# Shaping a minibinder against a thioredoxin-like protein

How does a small helical protein hold on to a surface that is part grease and part charge? This site, on a thioredoxin-like protein from Desulfobotulus, presents loops rich in proline and hydrophobic residues beside helices bearing arginines. A binder must cover the nonpolar groups without stranding the polar ones, which give up water as the surfaces meet.

The target sequence is: MEVFFYKLPVCPRCLAAERHVRRILADSPHEIHTMDILKNRQRAREEGISMAPAIRVNRRVLSGLWLSEMKIRKFLEESFEMDQG

The starting minibinder, 93 residues long, is: QNFEELAEEVNEEELSPDEREMLRLAREGFEEAKKVFSPEDFALFERVLSGDSSLVYEVYDIIRTTPLTSRQRFLMGEAVKWAVYVILNDPNN

This is the structural model for those sequences.
């Protein structure tokens, strides 16, 4: 499964969220793709992403000013469960 | 039109909770940048906050290289993030 993580360079909340994602997925076969949201703004707009940090798995997006580890874990687990069908 | 004027014209009742927090942090970052940046660096910072996306990475370099507290760096990064958010939500950009 491909996981797309949108961030900005000087963004401590993005860094924290990215560490959560990498920790949750550390032993999984899922790939993590990091995306600078401004350099990829057209793609971000098309995918419904306007705020960093943001995580996209297939058609699902989680974004917000502060993404706790619990929110991220729930989002990822739900996203992978939906794909098992 | 500069950031302070744009920020005062915002109708906060129309903003989501996340957008209000972003603007609040951006105002704090603006005030911190005003205190610590040279006039030249502050002018670039303000142009980014007013919507000039072409200067974002130059301003990030200024934030990285200026002696700042962790709080100041956080707030200035949040201010640039608010500017990028506005750019991303403006269909004309």
């Amino acid at each position: 499964m491909e996981v797309f993580f949108y961030k900005l360079p000087v963004c401590p909340r993005c860094l924290a969220a990215e560490r959560h994602v990498r920790r949750i997925l550390a032993d999984s076969p899922h790939e993590i793709h990091t995306m600078d949201i401004l350099k990829n703004r057209q793609r971000a707009r098309e995918e419904g992403i306007s705020m960093a940090p943001a995580i996209r798995v297939n058609r699902r997006v989680l974004s917000g000013l502060w993404l706790s580890e619990m929110k991220i874990r729930k989002f990822l687990e739900e996203s992978f469960e939906m794909d098992q069908g | 039109q500069n950031f302070e004027e744009l920020a005062e014209e915002v109708n906060e009742e129309e903003l989501s909770p996340d957008e209000r927090e972003m603007l609040r942090l951006a105002r704090e970052g603006f005030e911190e940048a005003k205190k610590v940046f040279s006039p030249e660096d502050f002018a670039l910072f303000e142009r980014v906050l007013s919507g000039d996306s072409s200067l974002v990475y130059e301003v990030y370099d200024i934030i990285r290289t200026t002696p700042l507290t962790s709080r100041q760096r956080f707030l200035m990064g949040e201010a640039v993030k608010w500017a990028v958010y506005v750019i991303l939500n403006d269909p004309n950009n």

All structures here are computed, and each change in binding is a model's prediction for that variant, not a measurement. Each round makes one mutation in the best design so far and is compared with that design.

## Helices 3 to 5 and the target's V10 and R41

The first round changes the binder's R to N at position 73, and predicted binding is weaker. In helix 5, R73 rests against the target's V10, which asparagine only grazes. Arginine's long hydrocarbon stem may cover the valine better than a short amide can, though that is an inference. R73 stays.

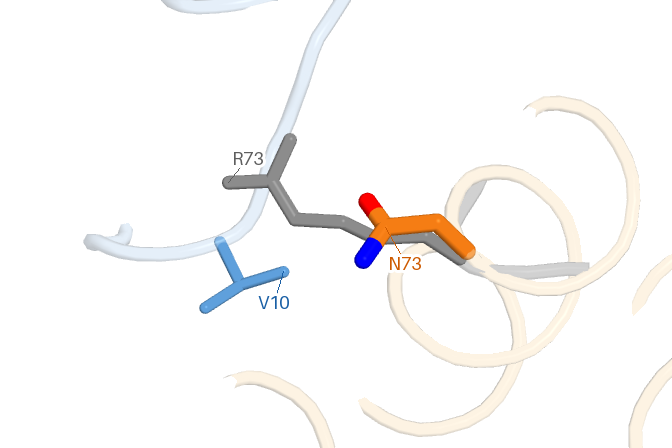
R to N at binder position 73 beside the target's V10, with the old side chain in gray, the new one in orange and target residues in blue. These views use one predicted model apiece and draw its polar contacts as dashes; a bond that most other predictions lack is treated as absent in the text.

With S to A at position 50 of the binder, the design comes out ahead in the prediction. Neither residue makes steady contact with the target from this spot in helix 3, so contacts do not explain the gain. Alanine favors helices more than serine does and may steady the fold. A50 is carried forward.

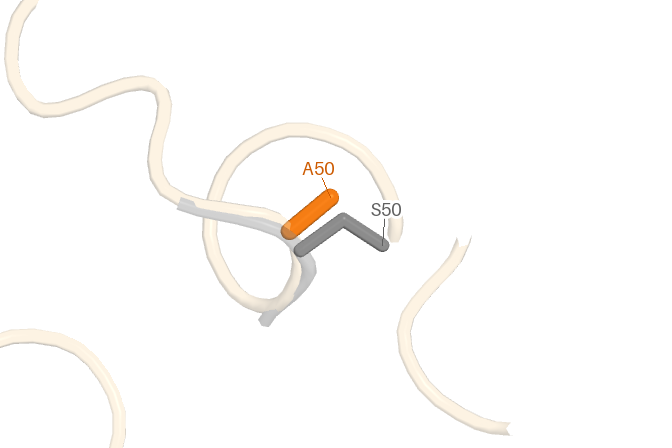
S to A at binder position 50, with no target residue near enough to draw.

Next comes S to W at position 53, which weakens predicted binding. This helix 4 serine hydrogen bonds to the target's R41, whereas tryptophan simply lies against the arginine. The bulky ring apparently does not make up for the lost polar bond, so serine remains.

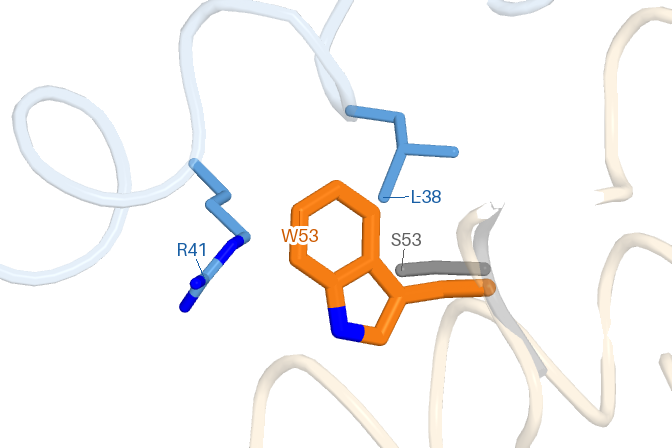
S to W at binder position 53, with the target's L38 and R41.

Y to R at position 60 puts the design far behind in the prediction. From helix 4, the tyrosine covers the target's P9 and V10, a natural pairing because aromatic faces sit well against proline rings. With arginine, the model finds no reliable placement for the binder, so there are no new contacts to interpret. A flexible, charged chain is probably a poor cover for this nonpolar patch, and Y60 stays.

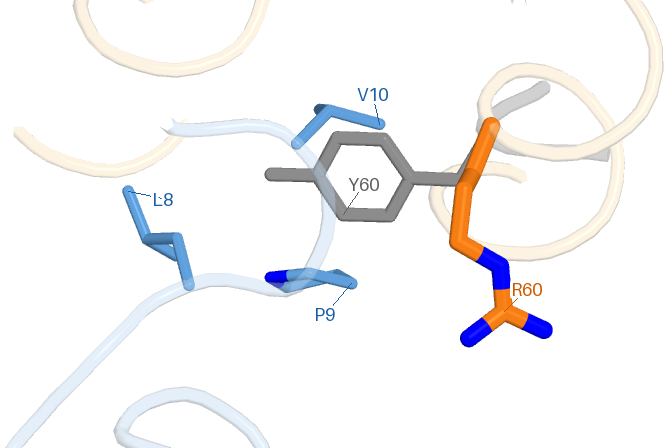
Y to R at binder position 60, with the target's L8, P9 and V10.

## Helix 2 and the binder's C-terminal region

Predicted binding is much weaker after D to N at position 18. Both residues lie against the target's L65 from helix 2, so the contacts do not account for the drop. The two are nearly identical in shape, which suggests that the carboxylate's charge or its hydrogen bonding matters. The aspartate is retained.

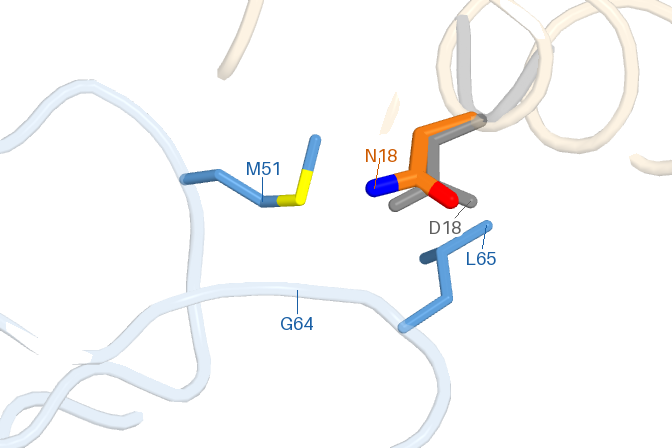
D to N at binder position 18, with the target's M51, G64 and L65.

Changing D to E at position 90 leaves the design behind in the prediction. In the loop after helix 5, D90 just brushes the target's R45, while glutamate finds no lasting partner. The charge is the same, so the extra length may unsettle the loop, although such a faint contact is thin evidence. D90 stays.

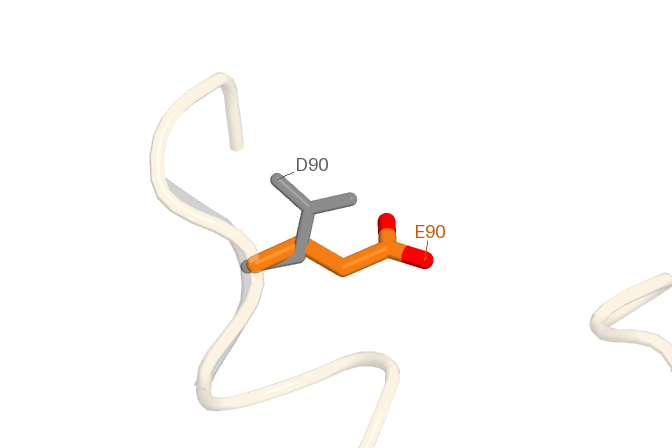
D to E at binder position 90, where no target residue is close enough to appear.

L to M at position 88 makes predicted binding much stronger. Near the end of helix 5, both side chains nestle against the target's I37, R41 and S50, and a backbone hydrogen bond to its R45 persists. The binder's N93 also gains a backbone hydrogen bond to the target's R41. Unbranched, flexible methionine may fit the same space more comfortably and let the tail settle. M88 joins the best design so far.

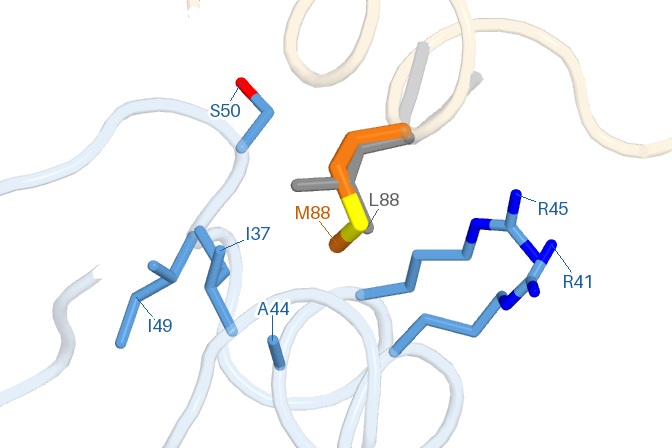
L to M at binder position 88, among the target's I37, R41, A44, R45, I49 and S50.

## Around the target's P9 to R13

After F to L at position 74, the prediction is essentially unchanged. Either residue contacts the target's P12 from helix 5, suggesting that a nonpolar side chain suffices without an aromatic ring. The design keeps F74.

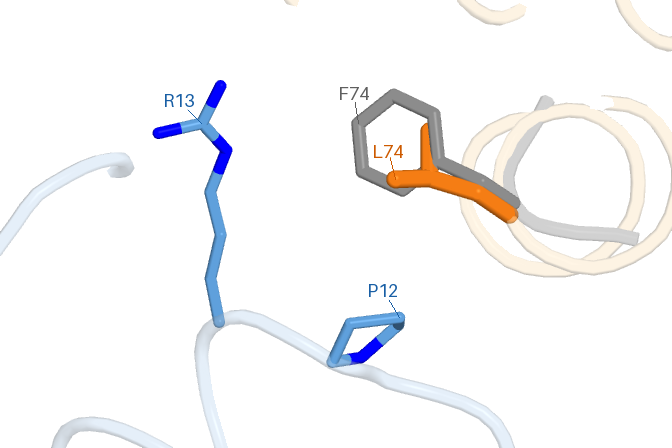
F to L at binder position 74, with the target's P12 and R13.

The design comes out ahead in the prediction with L to E at position 25. The helix 2 leucine has no steady target contact, but glutamate forms a salt bridge with the target's R13. That arginine also gains a salt bridge to the binder's E78 and packing from its F74, while coming close to the like charge of its K81. The added acid plausibly holds R13 where several binder residues can meet it. E25 is carried forward.

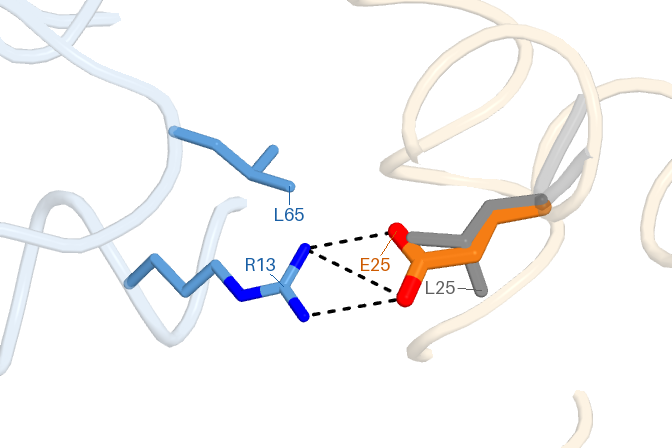
L to E at binder position 25, with the target's R13 and L65.

R to L at position 64 leaves predicted binding about level. Leucine takes over arginine's contact with the target's V10 from helix 4, and the binder's Y60 gains a hydrogen bond to the backbone of the target's P9. Hydrocarbon contact seems to serve here with or without a charge. R64 remains.

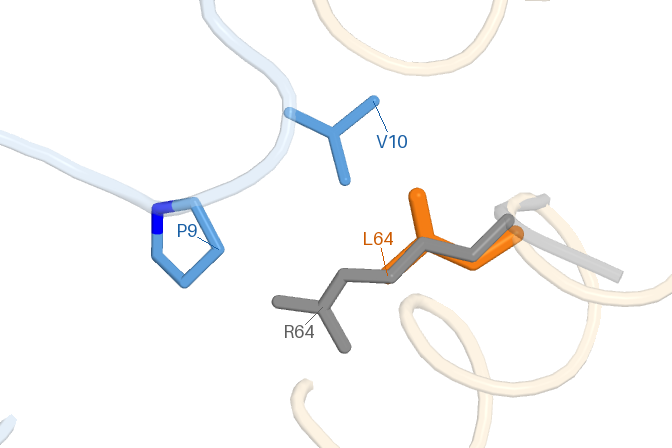
R to L at binder position 64, with the target's P9 and V10.

Reversing a charge, E to K at position 21, makes little difference to the prediction. Both residues touch the target's L65 from helix 2. The lysine sits near the target's positive R13, but the binder's K81 no longer does, so one repulsion may replace another. E21 stays.

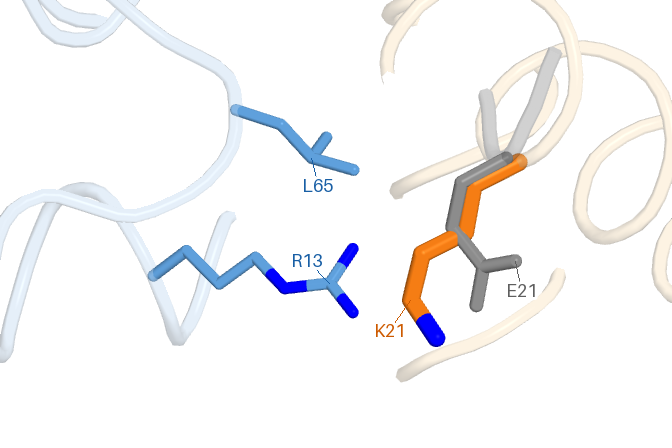
E to K at binder position 21, with the target's R13 and L65.

## Helices 4 and 5 along the target's loops

Predicted binding holds steady with N to D at position 89. The helix 5 asparagine hydrogen bonds to the target's S50, while aspartate has no steady contact. Elsewhere, the binder's K81 gains contact with the target's A52, and its Y60 loses contact with the target's L8. The hydrogen bond appears dispensable, but the mutation offers no gain and is not kept.

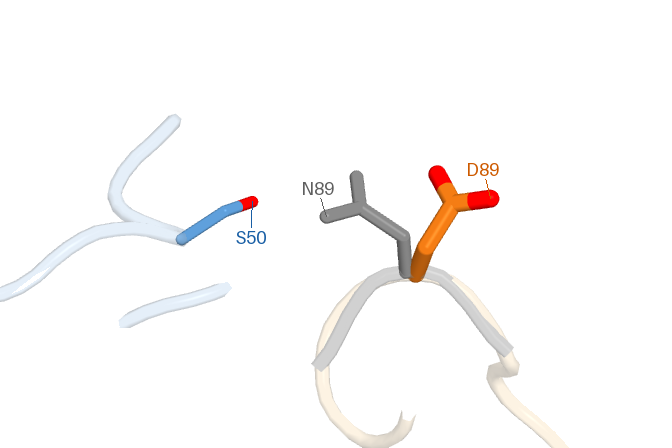
N to D at binder position 89, beside the target's S50.

R to K at position 64 also comes out about even in the prediction. Lysine lies against the target's V10 just as arginine and leucine do, consistent with a contact made by the carbon chain. Arginine stays.

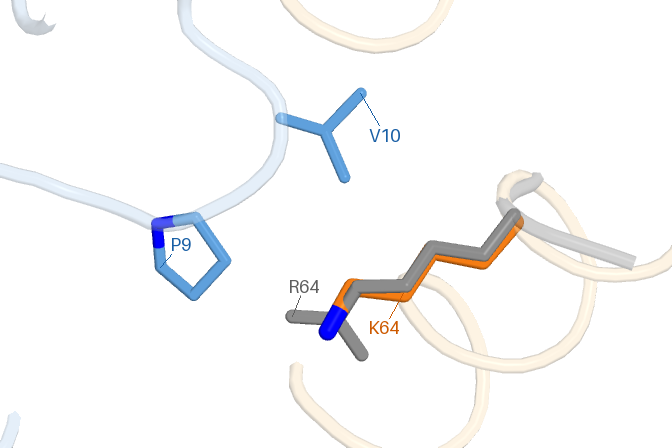
R to K at binder position 64, with the target's P9 and V10.

For Y to D at position 57, predicted binding is weaker. This helix 4 tyrosine spans the target's P9, D36, L38 and K39 and hydrogen bonds to D36. Aspartate exchanges all that for a salt bridge with K39, and the binder's Y60 loses touch with the target's L8. An ion pair seems a poor trade for such broad coverage, so Y57 is retained.

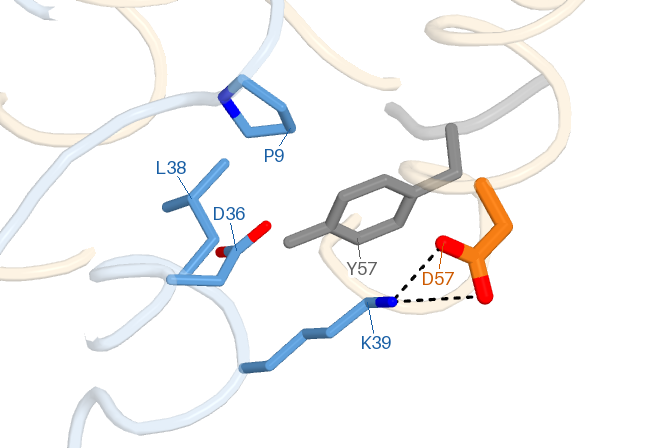
Y to D at binder position 57, with the target's P9, D36, L38 and K39.

K to L at position 81 comes out behind in the prediction. From helix 5, lysine lies along the target's L8 and C11 and hydrogen bonds to the backbone of A52, despite the nearby charge of R13. Leucine touches C11 and A52 but loses the hydrogen bond and the L8 contact. The binder's E21 gains a salt bridge to the target's R13 and a hydrogen bond to its W66, and the binder's E78 packs against R13, yet these do not compensate. Lysine's reach and polar tip probably outweigh its repulsion, and it stays.

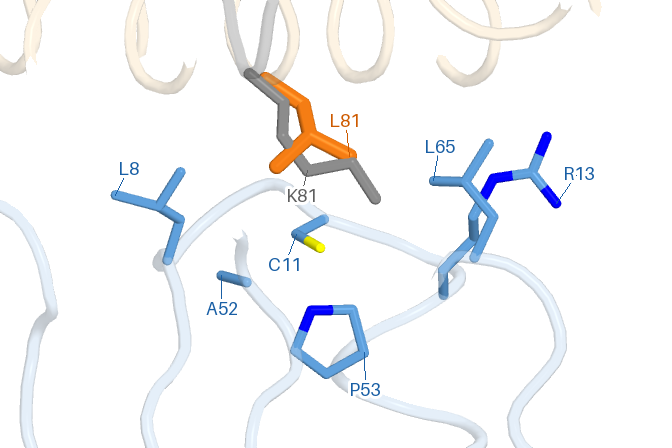
K to L at binder position 81, with the target's L8, C11, R13, A52, P53 and L65.

## Charged side chains by the target's L65 and V10

E to R at position 21 scarcely moves the prediction. Like lysine, arginine keeps the contact with the target's L65 and approaches its R13. Since either charge is tolerated, packing by the side chain's stem may be what counts. E21 remains.

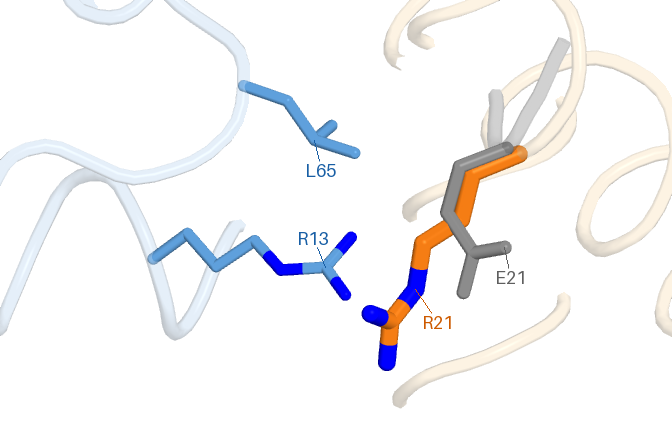
E to R at binder position 21, with the target's R13 and L65.

With R to E at position 73, predicted binding is about the same. By now arginine only skims the target's V10, and glutamate does likewise. Positive charge therefore seems unnecessary. The earlier loss with asparagine might reflect its shorter chain, its lower helix propensity or the closer contact it replaced. R73 stays.

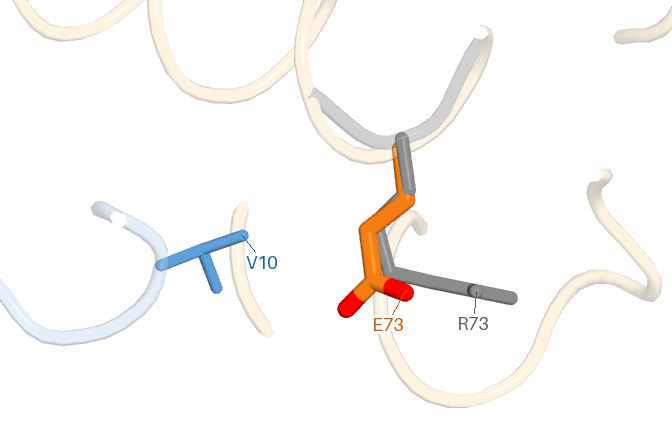
R to E at binder position 73, beside the target's V10.

## What the target asks of a binder

The best design overall carries S to A at position 50, L to M at position 88 and L to E at position 25. Its predicted binding is much stronger than that of the starting design, and the model is confident in its interface.

The final sequence is: QNFEELAEEVNEEELSPDEREMLREAREGFEEAKKVFSPEDFALFERVLAGDSSLVYEVYDIIRTTPLTSRQRFLMGEAVKWAVYVIMNDPNN

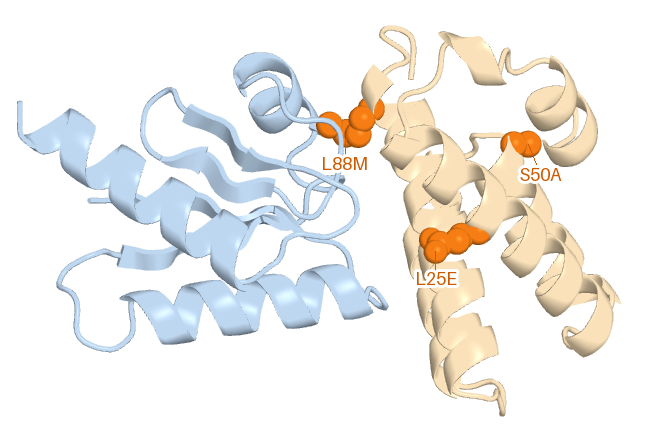
The final complex, with the target in pale blue, the binder in pale orange and side chains that differ from the start as orange spheres.

The predictions favor tyrosines at binder positions 57 and 60, covering the target's L8 to V10 stretch and L38, and methionine at 88 against its I37, R41 and S50. Among polar residues, they favor glutamate at 25 for the target's R13, serine at 53 for its R41, lysine at 81 for its A52 backbone, and aspartate at 18 by its L65, where the final model shows a backbone hydrogen bond. Alanine at 50 and aspartate at 90 are also preferred, for less certain reasons.

There is more freedom at binder positions 21, 64, 74 and 89, and position 73 accepts either arginine or glutamate. The predictions argue against replacing the two tyrosines with charged residues, trading the hydrogen bonds at 53 and 81 for hydrophobic bulk, or placing asparagine at 18 or 73.